# Shaping an antibody against an immunity protein 30 domain

The target is an immunity protein 30 domain-containing protein from Bacteroidota, and the sequence used here may be just one domain of it.

Target sequence: MDIETLVQRLNAINPNDESLYEVDAIIALLNNLDVHEAKKAIEPLLKIFERLDEGHYDGVLWSIIHGIEGLKEYEDDLIVSVNRCPNEYNLLMINRILNSGQRTFKSTDYLSLLQDLHRDNKLSPYLKGEIGDYIDRHS

Its binding site consists of a loop carrying Glu54, Tyr57 and Asp58, and the helices around it. These helices mix aromatic residues, such as Tyr21, Trp62 and Tyr126, with charged ones, such as Glu88, Arg96 and Glu130. The binder is an antibody Fv, made of a heavy and a light variable domain.

Starting design: VH: QITLKESGPTLVKPTQTLTLTCTVSGFESKNLAKHWIRQPPGKALEWLGVIQGFPLKHYNAAFMSRLTITKDNSKNQVVLTMNNMDPVDTATYYCARKKRKEPGLLYWGQGTLVTVSS VL: DIQMTQSPSSLSASVGDRVTITCKASQDNGGEAAWYQQKPGKAPKLLIYDQTNRATGVPDRFSGSGYGTDFTFTISSLQPEDIATYFCQQAFWNFFTFGQGTKLEIK

Modelled complex:
């Protein structure tokens, strides 16, 4: 199955219903592709988090985190996703990068990015609380 | 703050089916995932499986052939069913819940000891 | 499947000692470690989550560290009430795995 078909399937997932459970099978199929082709799934995978309802903690969402991290070279797409639609899971991935000791990627300082988001009045109090906790952890 | 409590039989015979109920009390803004864990006397914790808000379920492969986890949202209950019980299944059975998305289980029931013997 | 190898299996120490327990995952998934205390007849109690964060109400003498496959749990100054069995735990993909446990006793 080619990458374009897998991307179409990822884009069709509603993470708030049972179609989310297709993600494990799609990630397994990505592992059979050339790695440079498989990296085309990084943005569609991140967009699943962007469609997710607040407070949804399904364990399969960790498959998405691990799938993206296993593909490597995801930092550009992650930063774009965070700027477009900051959410519990893409912010968690920023925190995981900071936990590894990586503070910057190209022109982006991750702690500064979190600080800018923390000052954004459009984010929910819940999400700002999470961002605040990450800032405190790495300050 | 939520409270979890396991209930069901404390003695079952070999080959019987075990049914345990986890009742959730207190405020829970979403019907969050519930995990089942067991611990044979004097032994390590064994993760059995999890059920989410939709009928998403994941089971430990060692138990999946005889394990079913279901929900009754009208009663705030999660039900564990384990077929074909054997004396080696004697254990304390716990239900538990994560705080949020991190994999640490913050909320645990008190546990219920299930003895499997003739 | 991820295996979690916890060591030591038992440990005897004196009040005031620094105690170290280690846990090794069979694969590096960039995963988060959690640590639990269990006293006889009680449910496990979460002490450390997300590798280094203490759960609410957990004393400062308990700490966690590590990344990748190697995780460490430390009690900086052992107290009498710390007699318990300690478990590490990690998730991989969607499945939880516990270490074998470390029984801690006071000399």
């Amino acid at each position: 199955m080619d990458i374009e078909t897998l991307v179409q399937r990822l884009n069709a997932i509603n993470p708030n219903d049972e179609s989310l459970y297709e993600v494990d099978a799609i990630i397994a199929l990505l592992n059979n592709l050339d790695v440079h082709e498989a990296k085309k799934a990084i943005e569609p995978l991140l967009k699943i988090f962007e469609r997710l309802d607040e407070g949804h903690y399904d364990g399969v969402l960790w498959s998405i985190i691990h799938g993206i991290e296993g593909l490597k070279e995801y930092e550009d797409d992650l930063i774009v996703s965070v700027n477009r639609c900051p959410n519990e899971y893409n912010l968690l991935m920023i925190n995981r990068i900071l936990n590894s000791g990586q503070r910057t990627f190209k022109s982006t300082d991750y702690l500064s990015l979190l600080q800018d988001l923390h000052r954004d009045n459009k984010l929910s109090p819940y999400l700002k609380g999470e961002i605040g906790d990450y800032i405190d952890r790495h300050s | 703050q939520i409270t979890l409590k396991e209930s069901g039989p404390t003695l079952v015979k070999p080959t019987q089916t075990l049914t345990l109920t986890c009742t959730v009390s207190g405020f829970e803004s979403k019907n969050l995932a519930k995990h089942w864990i067991r611990q044979p006397p004097g032994k390590a914790l064994e993760w059995l499986g999890v059920i989410q808000g939709f009928p998403l379920k994941h089971y430990n492969a060692a138990f999946m052939s005889r394990l079913t986890i279901t929900k009754d949202n009208s009663k705030n209950q999660v039900v564990l069913t384990m077929n074909n019980m054997d004396p080696v299944d004697t254990a304390t059975y716990y239900c538990a819940r994560k705080k949020r998305k991190e994999p640490g289980l913050l909320y645990w029931g008190q546990g219920t000891l299930v003895t499997v013997s003739s | 499947d991820i295996q979690m190898t916890q060591s030591p299996s038992s440990l005897s120490a004196s009040v005031g000692d620094r105690v170290t327990i280690t846990c090794k995952a069979s694969q590096d998934n960039g995963g988060e470690a959690a640590w639990y205390q269990q006293k006889p007849g009680k449910a496990p109690k979460l002490l450390i989550y997300d590798q280094t964060n203490r759960a609410t109400g957990v004393p400062d003498r308990f700490s966690g560290s590590g990344y990748g496959t190697d995780f460490t749990f430390t009690i900086s100054s052992l107290q009498p009430e710390d007699i318990a069995t300690y478990f590490c735990q990690q998730a991989f993909w969607n499945f939880f795995t516990f270490g074998q446990g470390t029984k801690l006793e006071i000399k």

Antibody residues carry the prefix H: or L: for the heavy or light chain and are numbered sequentially along each chain. Target residues have no prefix. Each candidate makes one or two swaps in the current lead, the best design up to that point, and is compared with it. All the structures and binding effects described here are computed predictions, not measurements.

## The heavy chain beside Trp62 and Glu130

The first candidate, H:Pro103Tyr, leaves predicted binding essentially unchanged. The proline, in CDR-H3, rests against the target's Trp62, and the tyrosine does the same. The larger ring finds no new partner, which may explain the tie. The starting design remains the current lead.

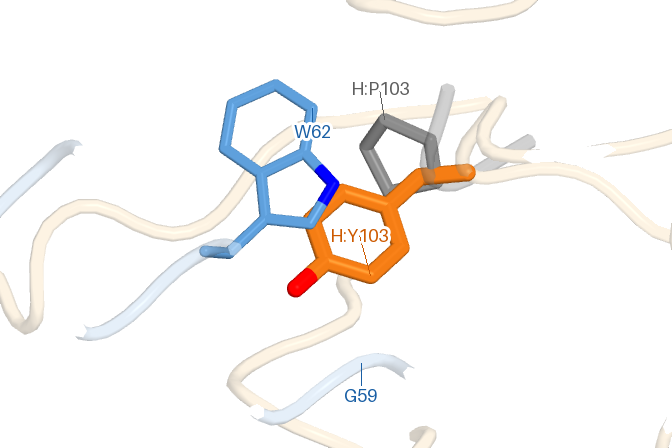
H:Pro103Tyr beside Gly59 and Trp62, with the old side chain in gray, the new one in orange and target residues in blue. In every panel, a dashed line is a polar contact in that particular model; a bond that most other predictions lack is treated as absent in the text.

Pairing H:Gln52Phe with H:Glu102Leu gives a far poorer predicted binder. In the current lead, H:Gln52 of CDR-H2 only grazes Tyr21, Asp58 and Gly59, while H:Glu102 of CDR-H3 holds its negative charge close to that of Glu130. Leucine would remove that repulsion, but the candidate cannot be placed reliably on the target. Phenylalanine may be too bulky for its spot, although either swap could be responsible.

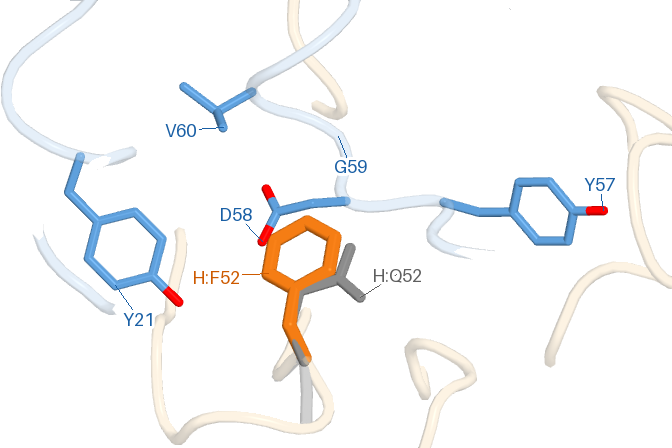
H:Gln52Phe, laid onto the earlier design's pose, near Tyr21, Asp58 and Gly59.

H:Arg100Trp scores far below the current lead. This CDR-H3 arginine lies against Tyr57 and Tyr126 and forms a salt bridge with Glu130. Tryptophan could offer a flat surface to the tyrosines, but it has no positive charge for the glutamate. No dependable complex emerges, so the lost charge is a plausible cause that remains an inference.

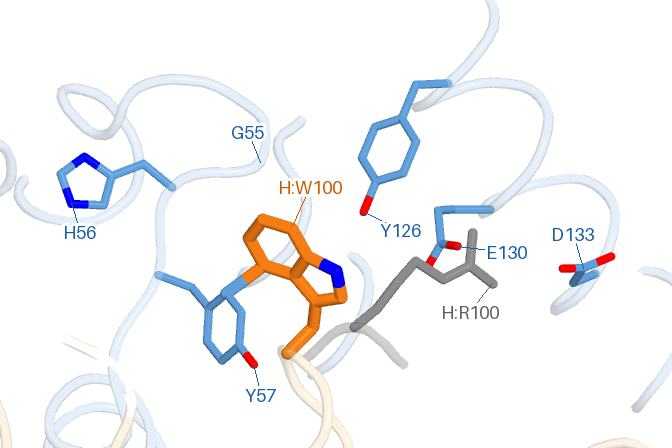
H:Arg100Trp among target residues including Tyr57, Tyr126 and Glu130.

## The light chain along the Ser63 helix

In CDR-L3, L:Trp93Tyr is predicted to bind worse. The tryptophan spreads its rings over Ile27, Ser63 and His66. Tyrosine is also aromatic, but its outline and the position of its polar group differ, and the modelled binding position becomes uncertain. An aromatic ring alone does not seem to be what this spot asks for.

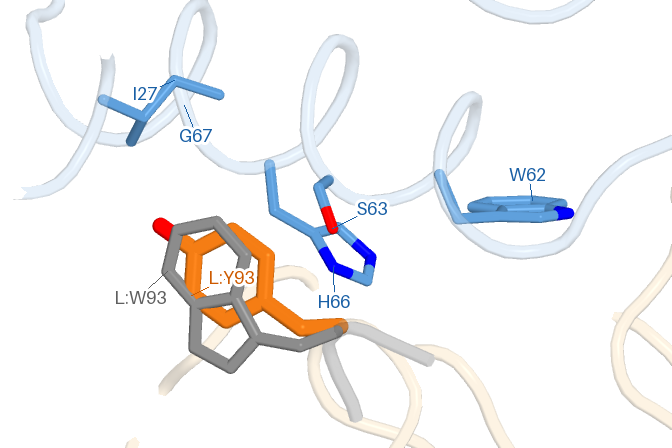
L:Trp93Tyr with Ile27, Trp62, Ser63 and His66 of the target.

At the same position, L:Trp93Pro is predicted to be strongly deleterious. Proline restricts the backbone and cannot donate a hydrogen bond, so it may distort the loop while also giving up the tryptophan's packing. There is no trustworthy structure to check that idea against.

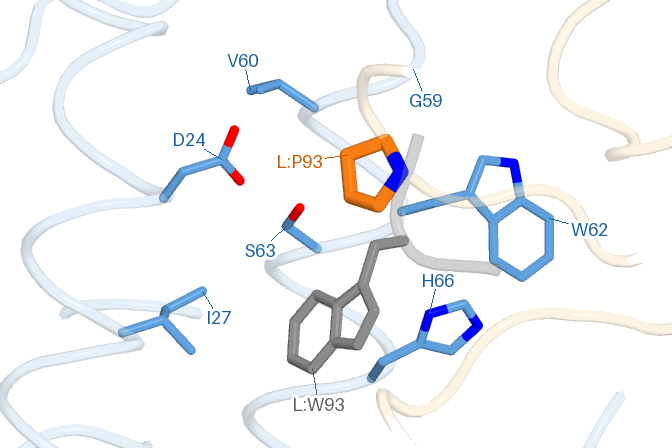
L:Trp93Pro near Asp24, Ile27, Val60, Ser63 and His66.

With L:Glu32Tyr and L:Trp93His together, predicted binding is greatly reduced. L:Glu32, in CDR-L1, touches Trp62 and forms a salt bridge with Arg96, a charge pairing that neutral tyrosine cannot keep. Histidine meanwhile changes the ring that faces Ser63 and His66. How this candidate would sit on the target is unclear, and the costs of the two swaps cannot be separated.

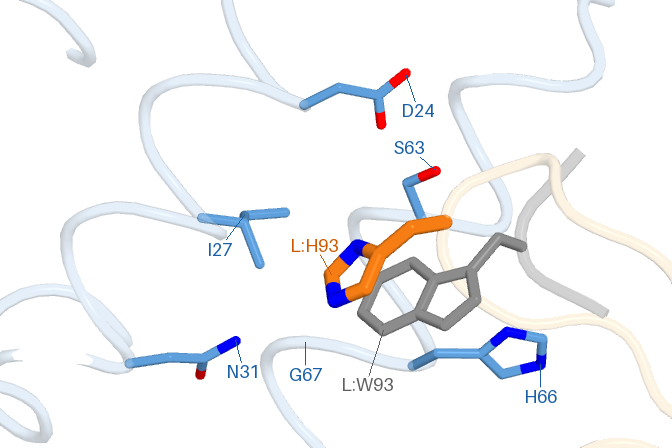
L:Trp93His with nearby Asp24, Ile27, Ser63 and His66.

## The heavy chain at Tyr21 and Tyr57

H:Leu56Lys, in CDR-H2, is predicted to bind better, and it becomes the current lead. Both leucine and lysine lean on Tyr21, so the direct contact does not explain the gain. A positive charge may suit this acidic neighbourhood, which includes Glu18 and Asp58. Elsewhere, H:Asn31 now settles against Gly55 and His56 and hydrogen bonds to His56, suggesting that the fit adjusts beyond the swapped residue.

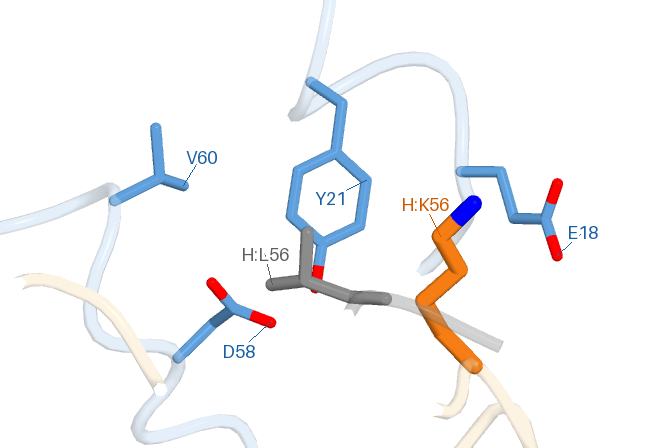
H:Leu56Lys beside Glu18, Tyr21, Asp58 and Val60.

Made on that design, H:Arg100Phe is a much poorer predicted binder. In the current lead, the arginine's salt bridge is with Glu54, and it hydrogen bonds to Tyr57 while still lying against Tyr57 and Tyr126. Phenylalanine can supply neither the charge nor the hydrogen bond, and the candidate has no well-defined placement. Together with the tryptophan result, this suggests that a ring cannot replace arginine's polar interactions, even in a pocket lined with tyrosines.

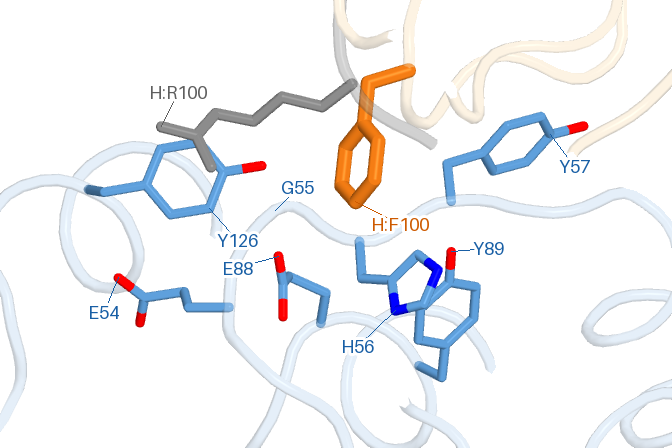
H:Arg100Phe among Glu54, Tyr57, Glu88 and Tyr126.

## H:Glu102 and the light-chain loops

The combination of H:Glu102Lys and L:Gly30Met scores far below the current lead. Lysine reverses the charge next to Glu130, which in principle turns repulsion into attraction. L:Gly30, in CDR-L1, only brushes His66, but a methionine there adds bulk and takes away glycine's backbone freedom. The modelled complex is too uncertain to show which swap does the harm.

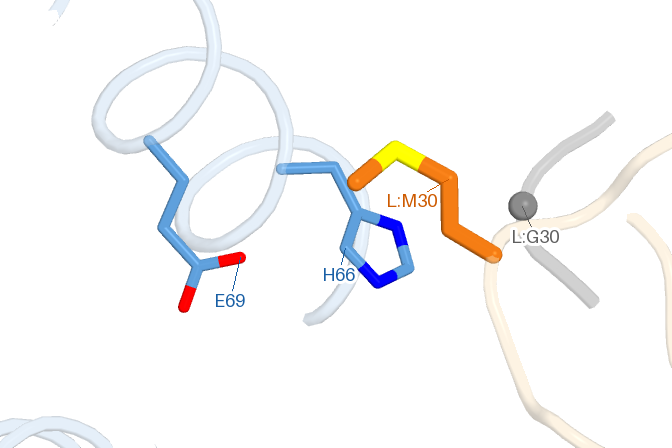
L:Gly30Met, superimposed on the earlier design's pose, near His66 and Glu69.

H:Glu102Arg with L:Asn94Gln is predicted to bind much worse. Arginine again offers Glu130 an opposite charge. In CDR-L3, L:Asn94 hydrogen bonds to Asp58 and the backbone of Gly59, and glutamine carries the same amide one carbon farther out, possibly overshooting those partners. That reading is tentative, since the swaps come together and yield no reliable arrangement.

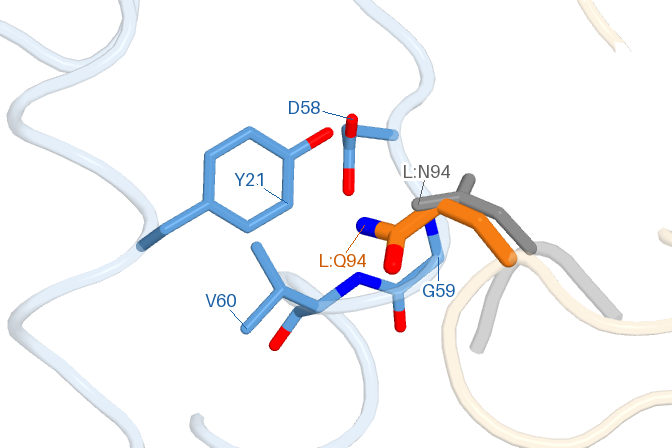
L:Asn94Gln, placed on the earlier design's pose, with Tyr21, Asp58, Gly59 and Val60.

When H:Glu102Pro accompanies L:Asn53Gln, predicted binding is sharply reduced. Proline removes the charge near Glu130 but could bend CDR-H3, and lengthening L:Asn53 in CDR-L2 could disturb its hydrogen bond to Arg137. The antibody's position is again unresolved, leaving both explanations open.

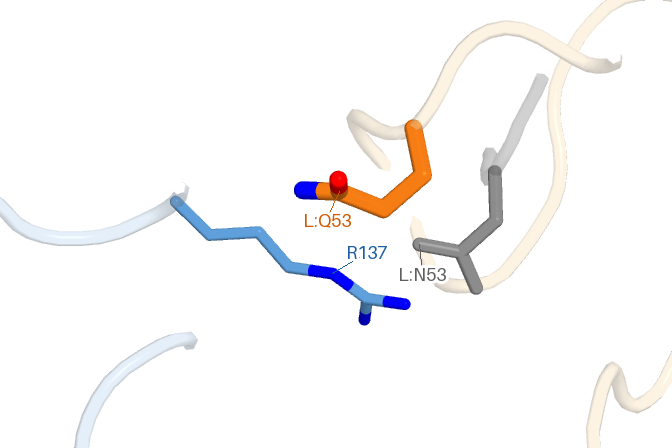
L:Asn53Gln next to the target's Arg137.

## The stretch from Glu54 to Ser63

H:Leu32Tyr together with L:Trp93Asn scores far above the current lead, and both swaps are carried forward. In CDR-H1, the leucine rests on Tyr57. Tyrosine keeps that contact, extends to Glu54 and Gly55, and hydrogen bonds to Glu54, as suits a ring tipped with a hydroxyl.

Before the swap, L:Trp93 sits against Tyr21, Asp24 and Val60, with a hydrogen bond to Asp24, a different setting from the one it has in the starting design. The smaller asparagine stays against Val60 and hydrogen bonds to Ser63. A compact amide may fit here in a way that the other replacements do not. However, those were tried on a different design, and neither swap in this pair is tested alone, so the credit belongs to the combination.

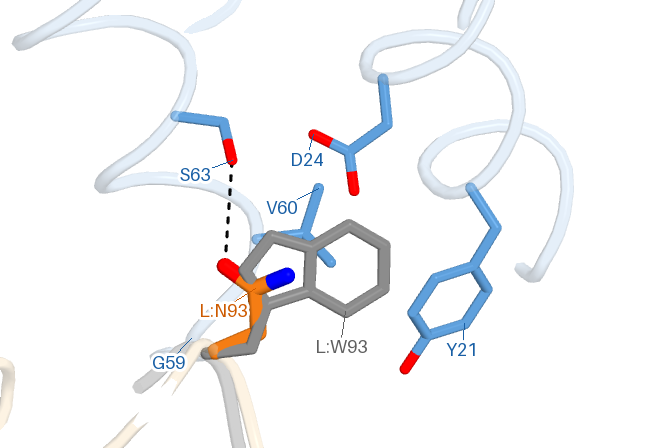
L:Trp93Asn with Tyr21, Asp24, Gly59, Val60 and Ser63.

## CDR-H3 at Glu130 and CDR-L3 at Asp58

H:Glu102Tyr is predicted to be beneficial, and this candidate takes over as the current lead. Where glutamate sets like charges side by side, tyrosine hydrogen bonds to Glu130 and Tyr134 and lies against Leu92. Its neighbour H:Lys101 also gains a salt bridge with Glu88. The improvement probably comes from trading repulsion for packing and hydrogen bonding. Because the earlier replacements here each came with a second swap, they cannot tell us whether tyrosine is the only useful choice.

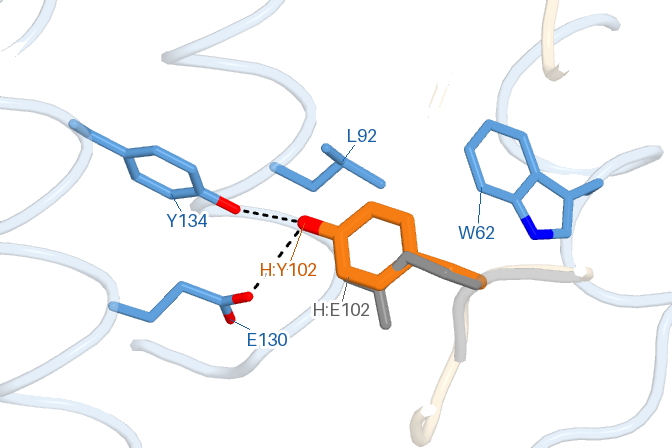
H:Glu102Tyr among Trp62, Leu92, Glu130 and Tyr134.

L:Asn94Ser is a poorer predicted binder, so the asparagine stays. Its hydrogen bonds to Asp58 and the Gly59 backbone give way to a serine hydrogen bond to the backbone of Val60. The heavy chain's contacts shift too. H:Gln52 now touches Tyr21 and bonds to the Gly59 backbone, and the backbone of H:Phe54 bonds to Tyr21. But H:Asn31 loses its contact with Gly55 and its hydrogen bonds to His56 and the Glu54 backbone. The gains apparently do not make up for the losses along this target loop.

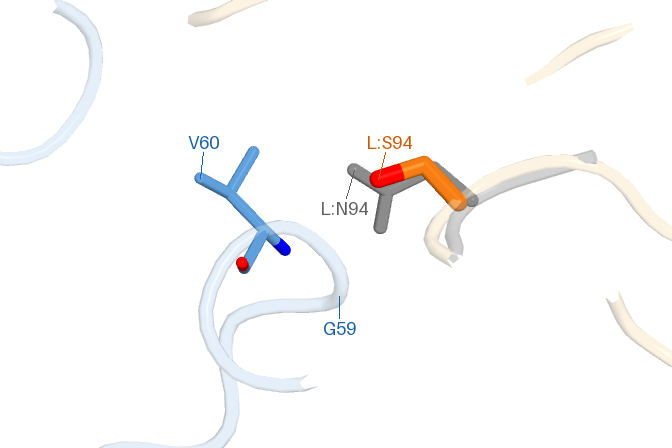
L:Asn94Ser near Gly59 and Val60, with the old binder laid onto the new pose.

## The interface as a whole

The best design carries H:Leu32Tyr, H:Leu56Lys, H:Glu102Tyr and L:Trp93Asn. It is predicted to bind far better than the starting design, and its interface is modelled with confidence.

Final design: VH: QITLKESGPTLVKPTQTLTLTCTVSGFESKNYAKHWIRQPPGKALEWLGVIQGFPKKHYNAAFMSRLTITKDNSKNQVVLTMNNMDPVDTATYYCARKKRKYPGLLYWGQGTLVTVSS VL: DIQMTQSPSSLSASVGDRVTITCKASQDNGGEAAWYQQKPGKAPKLLIYDQTNRATGVPDRFSGSGYGTDFTFTISSLQPEDIATYFCQQAFNNFFTFGQGTKLEIK

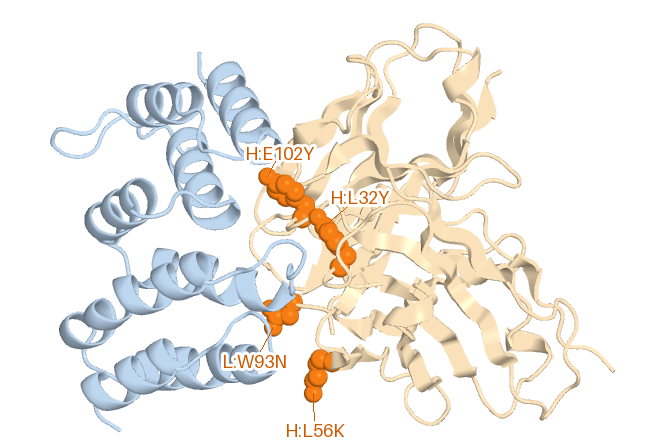
The final complex, with the target in pale blue, the antibody in pale orange and the side chains that differ from the start as orange spheres.

For this target, the predictions favor a CDR-H3 that answers acidic and aromatic residues together. H:Arg100 pairs with Glu54 and Glu88, and H:Lys101 with Glu88 and Glu130, while both long, positive side chains lie against target tyrosines. Tyrosine, which can both pack and hydrogen bond to a glutamate, is favored at H:102 and, in combination with L:Asn93, at H:32. Lysine is preferred to leucine at H:56, where it joins H:Phe54 against Glu18 and Tyr21.

Around these, the modelled interface relies on short amides: H:Asn31 at His56, L:Asn93 at Asp24 and Ser63, L:Asn94 at Asp58 and Gly59, and L:Asn53 at Arg137. L:Glu32 supplies the negative charge for Arg96. The predictions argue against trading H:Arg100 for an aromatic ring, leaving an acid at H:102 beside Glu130, putting proline or tyrosine at L:93, or shortening L:Asn94 to serine.